# A Minibinder on the Strands of a Bacterial Cupin

The most distinctive residue of this site is a glutamate in one of the target's strands, a negative charge close to proline, leucine and tryptophan. The target is a cupin domain-containing protein from bacteria, and the binder is a minibinder of 65 residues. Both the structures and the outcomes below came from a structure prediction model, and no experiment has tested them.

Target sequence: MSNLPVAVDLYSLAIDAASPGPQWGLETDDLNATLLVWPAGEGVAEHVNDEVDVLIVGVEGEGAVTVDGRRVPLGAGQTILVPKGSLRSVTATTPRFGHLNVHRRRRKLAVGTIPNRQANGNEQFHP

Starting binder sequence: QEYNSNDFIGVKALADYSKPNTYHLYYTRKDGTLLKAPEPSTVKLDDGDIVTDKDGKEYPVTLID

Predicted structure:
């Protein structure tokens, strides 16, 4: 078993995606990173996140990232910052669009205790 | 990919914004590969919450933005 750092080929993962949505991801105490891949016209529906900024990096193909009503084309090798609190969506505009989303982990240690739902009635999910 | 709970270190959740408190869940492996869970969660999830599979194994949740 190896703990050595390993480079990951995000382009190959995007091209080889078998289904829409998240394909690969890592998290640490500080960062959350996820590769998402969408067929044309699909993506992440419009929403707001008030907690974290998101860096979106285009990996393969092209899509549109809409931030507070402004539609920005994003292709491979390009990046856009989506600030917390913005209304955002993502839509693939080529047959496939792969993008990497990177953001910080949400903080849990604030004044007062953040509730842990596992302690008192978590939903059980099935594989 | 086949289910093997010994491989999983956590769960990533992608919200389905068309429904209240609905998340598509993905088991995560050490190398970053994912396996989609067949059923969504219908309970609100926060980053770092603990979810439990049918066999009692617990996983930390990471929200995808």
């Amino acid at each position: 078993m190896s703990n050595l750092p390993v480079a990951v080929d995000l382009y190959s993962l995007a091209i080889d995606a078998a289904s829409p949505g998240p394909q690969w991801g890592l998290e640490t105490d500080d960062l959350n990173a996820t590769l998402l891949v969408w067929p044309a016209g699909e993506g992440v529906a419009e929403h707001v996140n008030d907690e974290v900024d998101v860096l979106i990096v285009g990996v393969e193909g092209e899509g549109a990232v809409t931030v507070d009503g402004r539609r920005v084309p994003l292709g491979a090798g390009q990046t856009i910052l989506v600030p917390k609190g913005s209304l955002r969506s993502v839509t693939a505009t080529t047959p496939r669009f792969g993008h990497l989303n990177v953001h910080r982990r949400r903080r849990k240690l604030a004044v007062g205790t953040i509730p842990n739902r596992q302690a008192n009635g978590n939903e059980q999910f099935h594989p | 990919q086949e289910y093997n709970s010994n491989d999983f270190i956590g769960v990533k959740a992608l919200a389905d914004y068309s429904k209240p408190n609905t998340y598509h869940l993905y088991y995560t492996r050490k190398d970053g590969t994912l396996l989609k869970a067949p059923e969504p969660s219908t309970v609100k999830l926060d980053d770092g919450d603990i979810v439990t599979d049918k066999d009692g194994k617990e996983y930390p949740v990471t929200l995808i933005d």

That glutamate is the target's E27. In the starting model, binder K12 formed a salt bridge with it and hydrogen bonded to the target's N32 and T34. Nearby, binder L14 and L34 covered a nonpolar patch around the target's P22, W24, L36 and W38. Binder D47 paired with the target's R105, and the binder's last residue, D65, reached N49 and H103. Every swap below was made in the binder, on the best design so far, and was carried forward only if its variant was predicted to bind better.

## The F125 edge and the E27 strand

The first variant carried one swap, A to V at position 37, in a loop near the target's F125. Predicted binding was improved, and V37 was carried forward. The contacts do not explain why: A37 had only grazed F125, and V37 held no steady contact. Elsewhere, D65 gave up a salt bridge with the target's R88.

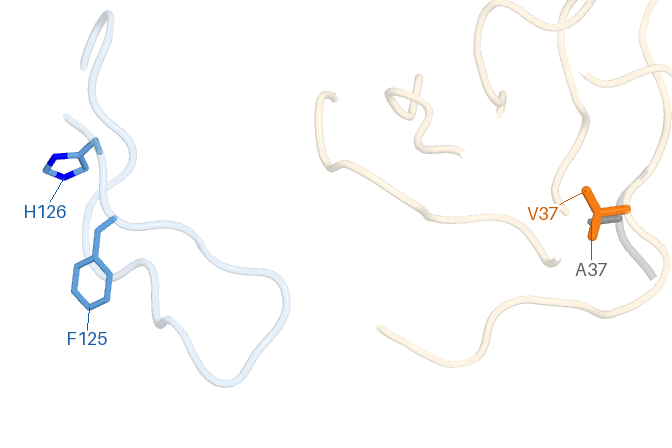
Close-up of A to V at position 37, with the old side chain gray, the new one orange and the target's F125 and H126 blue. Each close-up shows one of several predicted models, with close polar atoms joined by dashes; the text counts only contacts that most of the models share.

Next came T to Q at position 62, on the binder's last strand. Predicted binding was unchanged, so T62 stayed. T62 had packed against the target's N32; Q62 instead touched E27 and R105, with a hydrogen bond to R105. The salt bridges from K12 to E27 and from D47 to R105 disappeared, which may have offset the new polar contact.

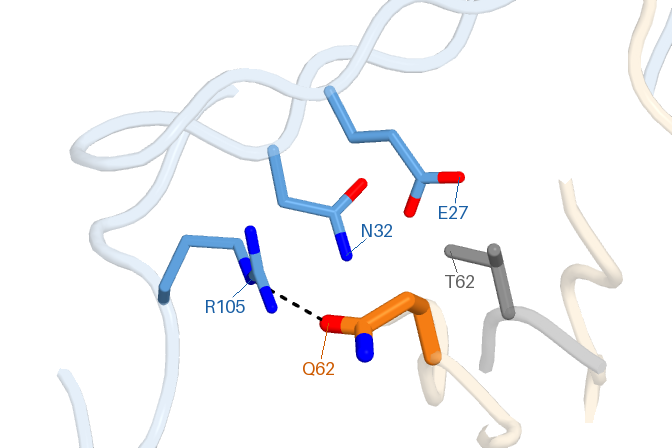
Close-up of T to Q at position 62, with the target's E27, N32 and R105.

Another variant combined K to L at position 12, T to S at position 62 and D to L at position 65. The set was computed to be unfavorable. K12 had bonded to E27, N32, T34 and the backbone of A33, while L12 only touched P22. S62 hydrogen bonded to E27 and N32. L65 found L36, V44 and N101 but lost D65's salt bridge with R106 and its hydrogen bond to N49. Trading two charged side chains for nonpolar ones probably cost more than it returned, though the swaps were not separated.

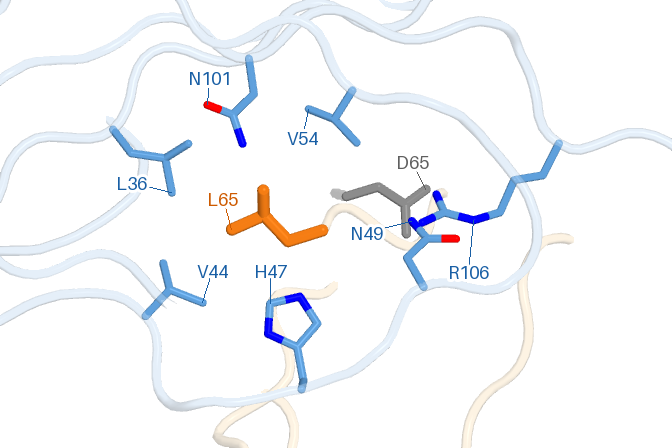
Close-up of D to L at position 65, with the target's L36, V44, H47, N49, V54, N101 and R106.

## The nonpolar patch at P22 and W24

L to K at position 34, on a middle strand, was tried alone. Predicted affinity fell. L34 had packed against the target's P22, Q23 and W24; K34 kept those contacts and added a salt bridge with E27. Since K12 already paired with E27, a second positive charge perhaps added little there.

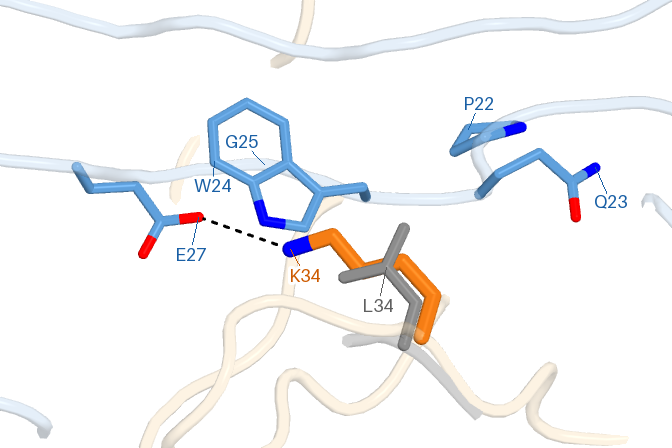
Close-up of L to K at position 34, with the target's P22, Q23, W24, G25 and E27.

The same position was then changed from L to E, again alone. This was predicted to be severely damaging: the model could no longer place the binder with confidence. A negative charge near E27, in place of a nonpolar side chain, is a likely reason.

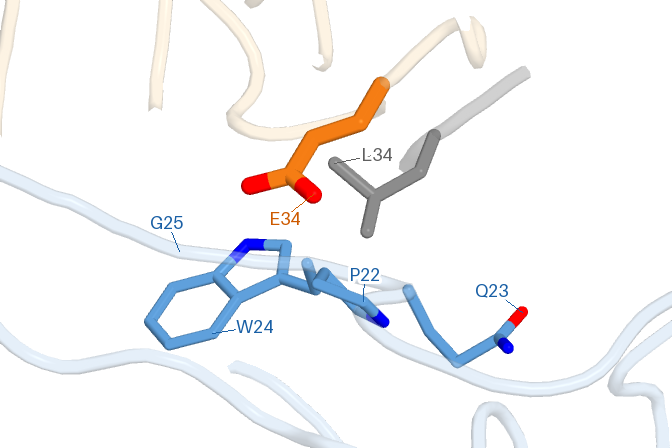
Close-up of L to E at position 34, with the target's P22, Q23, W24 and G25.

A triple variant joined L to I at position 14, K to H at position 30 and L to K at position 34. It brought a large predicted loss, deeper than that of K34 alone. K34 again reached E27, and position 30, in a loop, had no steady contact before or after. L14 had packed against P22, L36 and W38, whereas I14 only grazed L36. That lost nonpolar contact may account for the further drop, but the effects of I14 and H30 were not isolated.

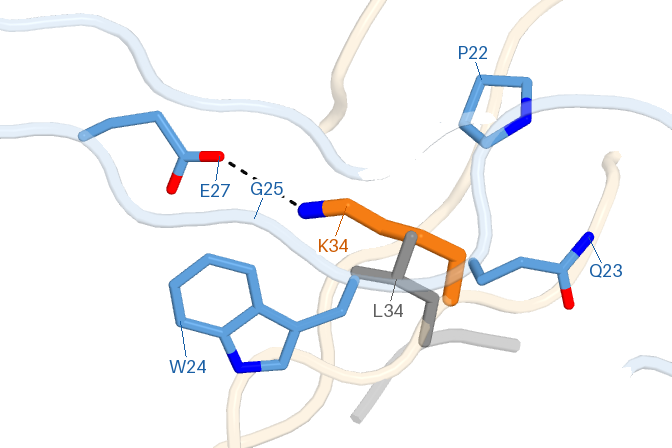
Close-up of L to K at position 34 in the triple variant, with the target's P22, Q23, W24, G25 and E27.

The following variant held K to W at position 12, Y to L at position 26 and G to T at position 32, all on strands. Predicted binding was greatly reduced, with no reliable placement of the binder. At stake were K12's bonds around E27, Y26's packing against P22 and G32's backbone pairing with G25. Losing the positive charge opposite E27 plausibly contributed, but the share of each swap is unknown.

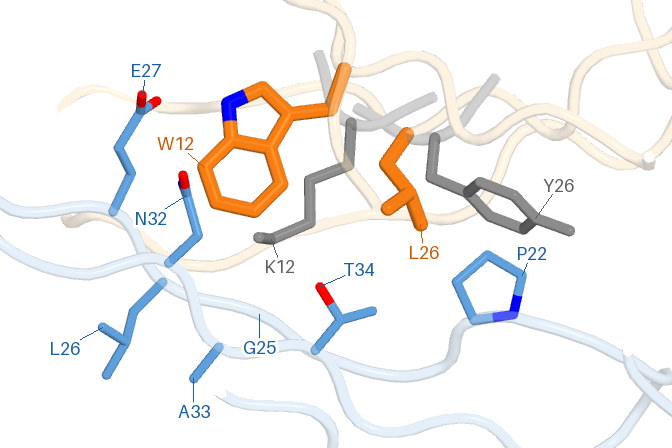
Close-up of K to W at position 12 and Y to L at position 26, with the target's P22, G25, L26, E27, N32, A33 and T34.

## Between E27 and the arginines

Three swaps came together next: G to M at position 10, D to N at position 47 and I to L at position 64. The result was a predicted loss. M10 packed against E27, where G10 had touched nothing, and K12's salt bridge with E27 vanished. N47 still lay on R106, and newly on R107, but could not keep D47's salt bridge with R105. L64 held only T34, where I64 had also covered P22 and L36. The missing charge pairs are a reasonable suspect, though no single swap can be blamed.

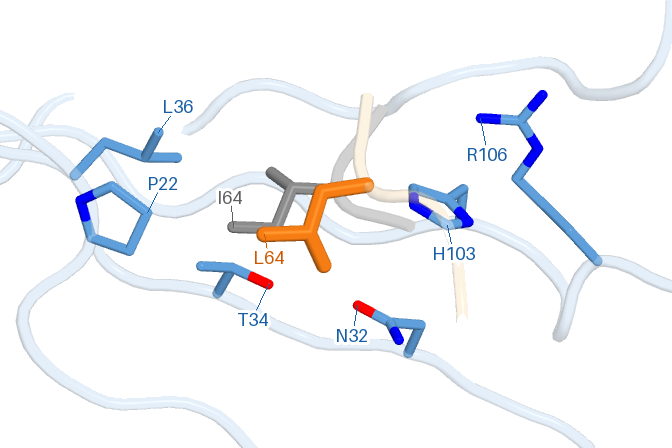
Close-up of I to L at position 64, with the target's P22, N32, T34, L36, H103 and R106.

K to E at position 12 was tested by itself. It was computed to be unfavorable. K12's salt bridge and hydrogen bonds were replaced by a negative charge facing the negative E27, and repulsion between the two is the likely cause.

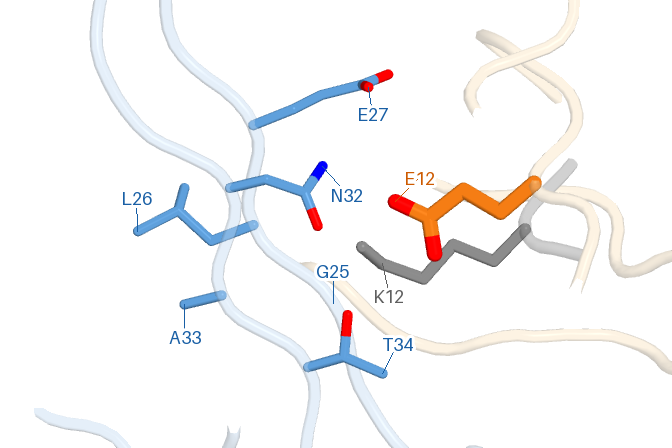
Close-up of K to E at position 12, with the target's G25, L26, E27, N32, A33 and T34.

## The pocket of L36, W38, V44 and H47

One variant paired K to T at position 12 with L to F at position 14 and Y to R at position 17, in the loop beyond the first strand. Predicted affinity fell, and the pose shifted. T12 had no steady contact. F14 kept P22, L36 and W38 and added V44. R17 hydrogen bonded to H47 but lost Y17's packing against V44. The loss of charge at position 12 may have outweighed F14's extra contact, though the swaps were not tested apart.

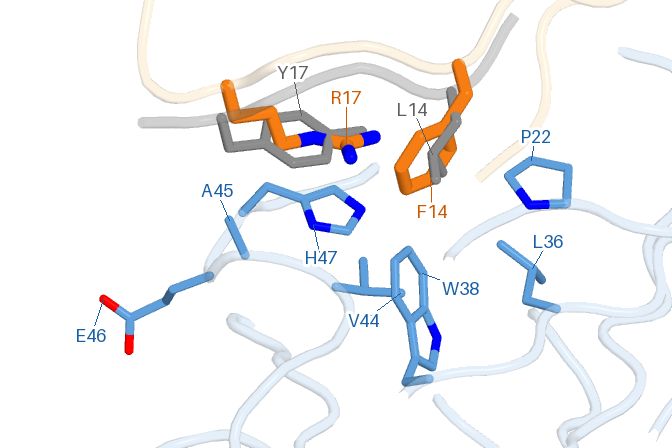
Close-up of L to F at position 14 and Y to R at position 17, with the target's P22, L36, W38, V44, A45, E46 and H47.

Then came Y to W at position 17, L to I at position 34 and G to N at position 48. Together they were predicted to be damaging. W17 stayed on H47, with a hydrogen bond, but left V44. I34 kept P22 and Q23 but not W24, and N48 made no steady contact. As the pose moved, L14 lost L36 and W38. Reduced nonpolar contact fits the result, without showing which swap was responsible.

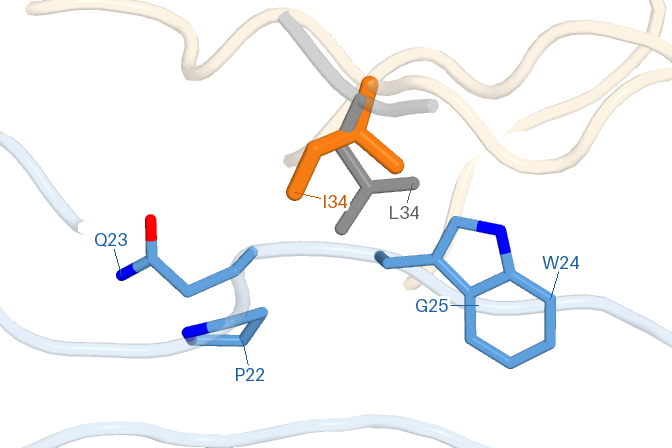
Close-up of L to I at position 34, the old binder laid onto the new pose, with the target's P22, Q23, W24 and G25.

Near the end of the chain, L to D at position 63 was tried alone. Predicted binding was reduced. Like L63, D63 packed against R106 and hydrogen bonded to N32 through its backbone, and it added a salt bridge with R106. The contacts offer no clear reason for the loss. D65 already paired with R106, so the new charge may have been redundant.

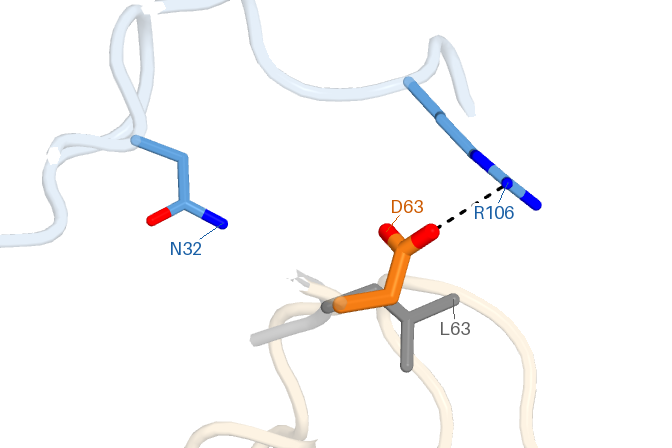
Close-up of L to D at position 63, with the target's N32 and R106.

A further set joined Y to G at position 26, G to Y at position 32 and I to T at position 64. The predicted loss was large. G26 gave up P22. Y32 gained W24 and L26 while keeping its backbone bond to G25. T64 hydrogen bonded to T34 but left P22 and L36. The pose shifted, and D31's backbone bond to W24 broke. Smaller or more polar side chains at 26 and 64 probably weakened the nonpolar patch, though Y32 may also have disturbed the fit.

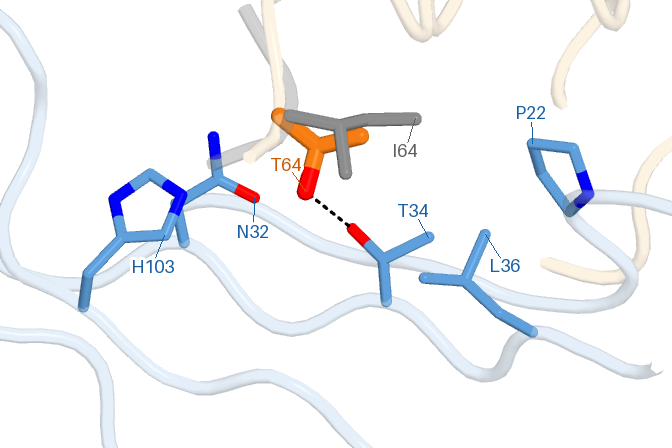
Close-up of I to T at position 64, with the target's P22, N32, T34, L36 and H103.

## The outer loop and the R105 corner

Three swaps fell in one binder loop: E to K at position 39, V to I at position 43 and K to P at position 44. The trio was predicted to be advantageous, and all three were carried forward. I43 packed against the target's Q118, A119 and N120, where V43 had held nothing steady. The larger nonpolar side chain may have helped. K39 and P44 made no steady contact, and the credit cannot be divided.

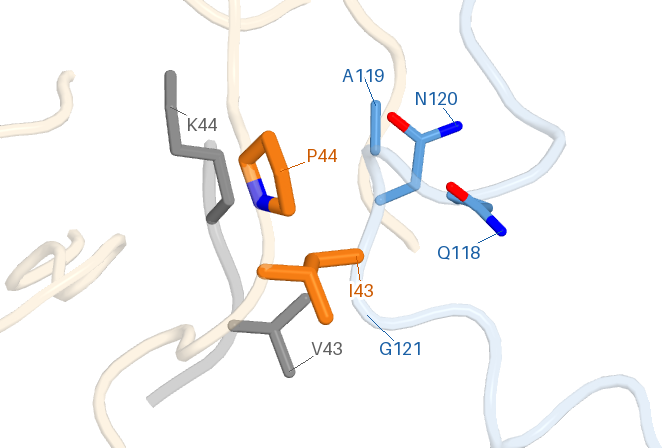
Close-up of V to I at position 43 and K to P at position 44, with the target's Q118, A119, N120 and G121.

Y to Q at position 26, L to G at position 34 and D to N at position 47 formed the next variant. Predicted affinity fell steeply, and the model settled on no trustworthy pose. The set removed two nonpolar contacts with the P22 patch and the charge that paired with R105. Either loss could matter, and the variant does not separate them.

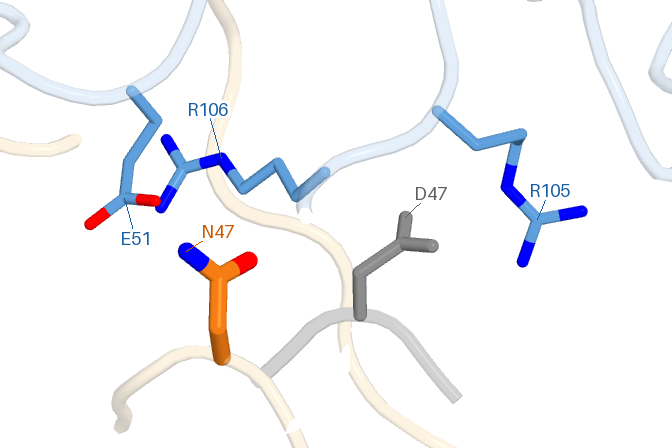
Close-up of D to N at position 47, the variant laid onto the earlier design's pose, with the target's E51, R105 and R106.

Another variant brought Y to I at position 17, D to M at position 47 and D to F at position 49. It was computed to be strongly unfavorable. I17 moved from V44 and H47 to A45. M47 lost R105 and R106 and only brushed Q118, while F49 grazed L109. The pose shifted as well. Losing the negative charge at 47 is a plausible part of the cause.

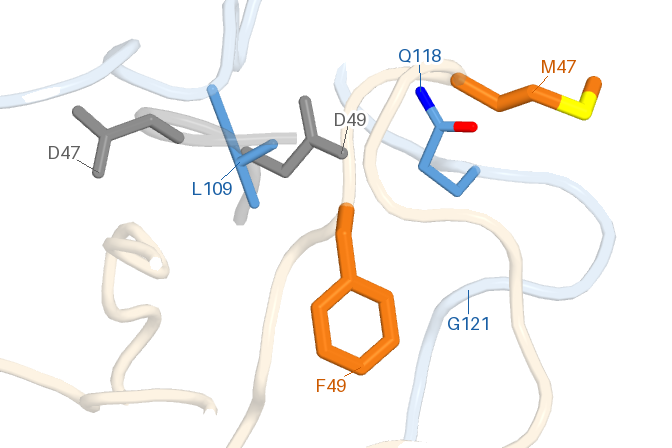
Close-up of D to M at position 47 and D to F at position 49, the old binder laid onto the new pose, with the target's L109, Q118 and G121.

L to N at position 14, L to N at position 45 and G to N at position 48 followed as a set. Predicted binding was greatly reduced. N14 kept P22 but lost L36 and W38, N45 only skimmed L109 and A110, and N48 held nothing steady. The pose shifted, and D47 let go of R105 and R106. A polar side chain among nonpolar neighbors at position 14 is a likely contributor, not an isolated one.

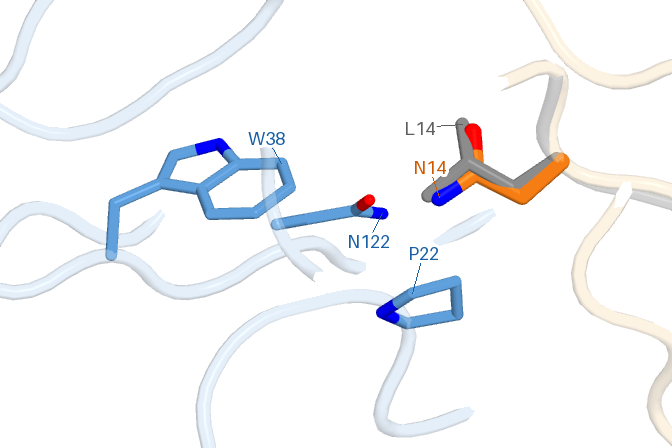
Close-up of L to N at position 14, the old binder laid onto the new pose, with the target's P22, W38 and N122.

The last variant combined K to R at position 12, L to F at position 14 and D to E at position 47. It gave a predicted gain, and all three swaps were kept. R12 preserved every K12 contact, including the E27 salt bridge. F14 held P22, L36 and W38 and added V44. E47 still paired with R105. The pose shifted, costing T62 its contact with N32 and I64 its contact with L36. Keeping both charges while enlarging a nonpolar contact fits the gain, although the three swaps were never separated.

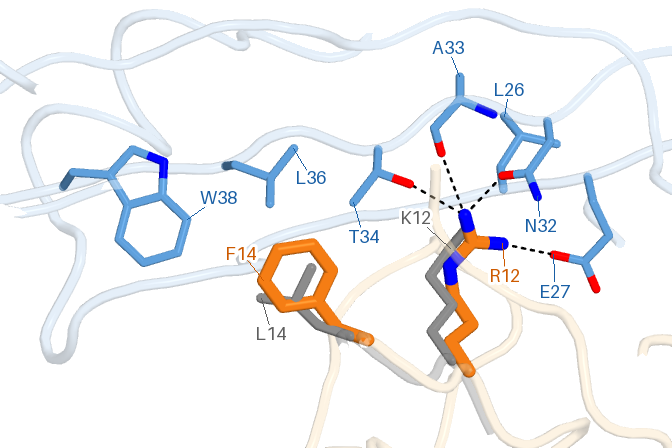
Close-up of K to R at position 12 and L to F at position 14, with the target's L26, E27, N32, A33, T34, L36 and W38.

This last variant was the best design overall, with predicted binding far better than the starting design's. It carried V37, K39, I43, P44, R12, F14 and E47.

Final binder sequence: QEYNSNDFIGVRAFADYSKPNTYHLYYTRKDGTLLKVPKPSTIPLDEGDIVTDKDGKEYPVTLID

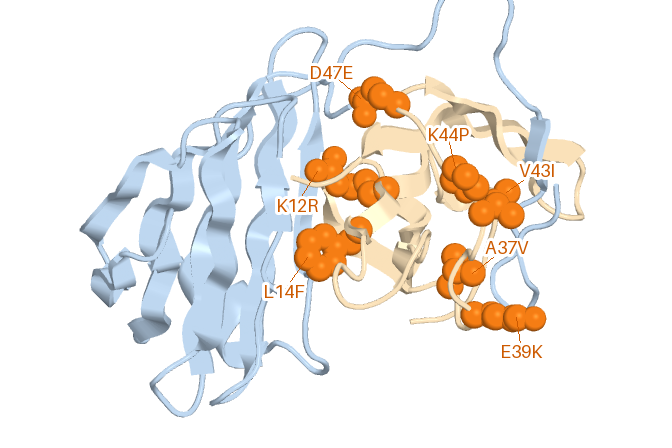
The whole final complex, target pale blue and binder pale orange, with the side chains that differ from the start shown as orange spheres.

## What this target wants from a binder

The predictions favor a long, positively charged side chain at position 12, where K or R can pair with E27 and bond to N32 and T34. E was unfavorable there on its own, and L, W and T appeared only in losing sets.

Position 14 calls for a large nonpolar side chain against P22, L36 and W38. F added V44 both times, but its variants split between a loss and a gain, so its own value is unsettled. Position 34 favors L: K and E each lost alone, and I and G lost in company. Y at 17 and 26, G at 32 and I at 64 also look worth keeping, though every alternative there was tested only in combination.

Position 47 favors a negative charge facing R105; N and M appeared only in losing sets. D65 bonds to N49 and H103 and pairs with R106, and its one replacement, L, came in a losing set. Position 63 favors L over D, while T and Q were equivalent at 62.

The gains involving positions 37, 39, 43 and 44 are harder to turn into rules, because the contacts explain them poorly. Even I43's new packing was absent from the final interface. What the predictions most clearly advise against is a negative charge near E27, and a charge in place of L34.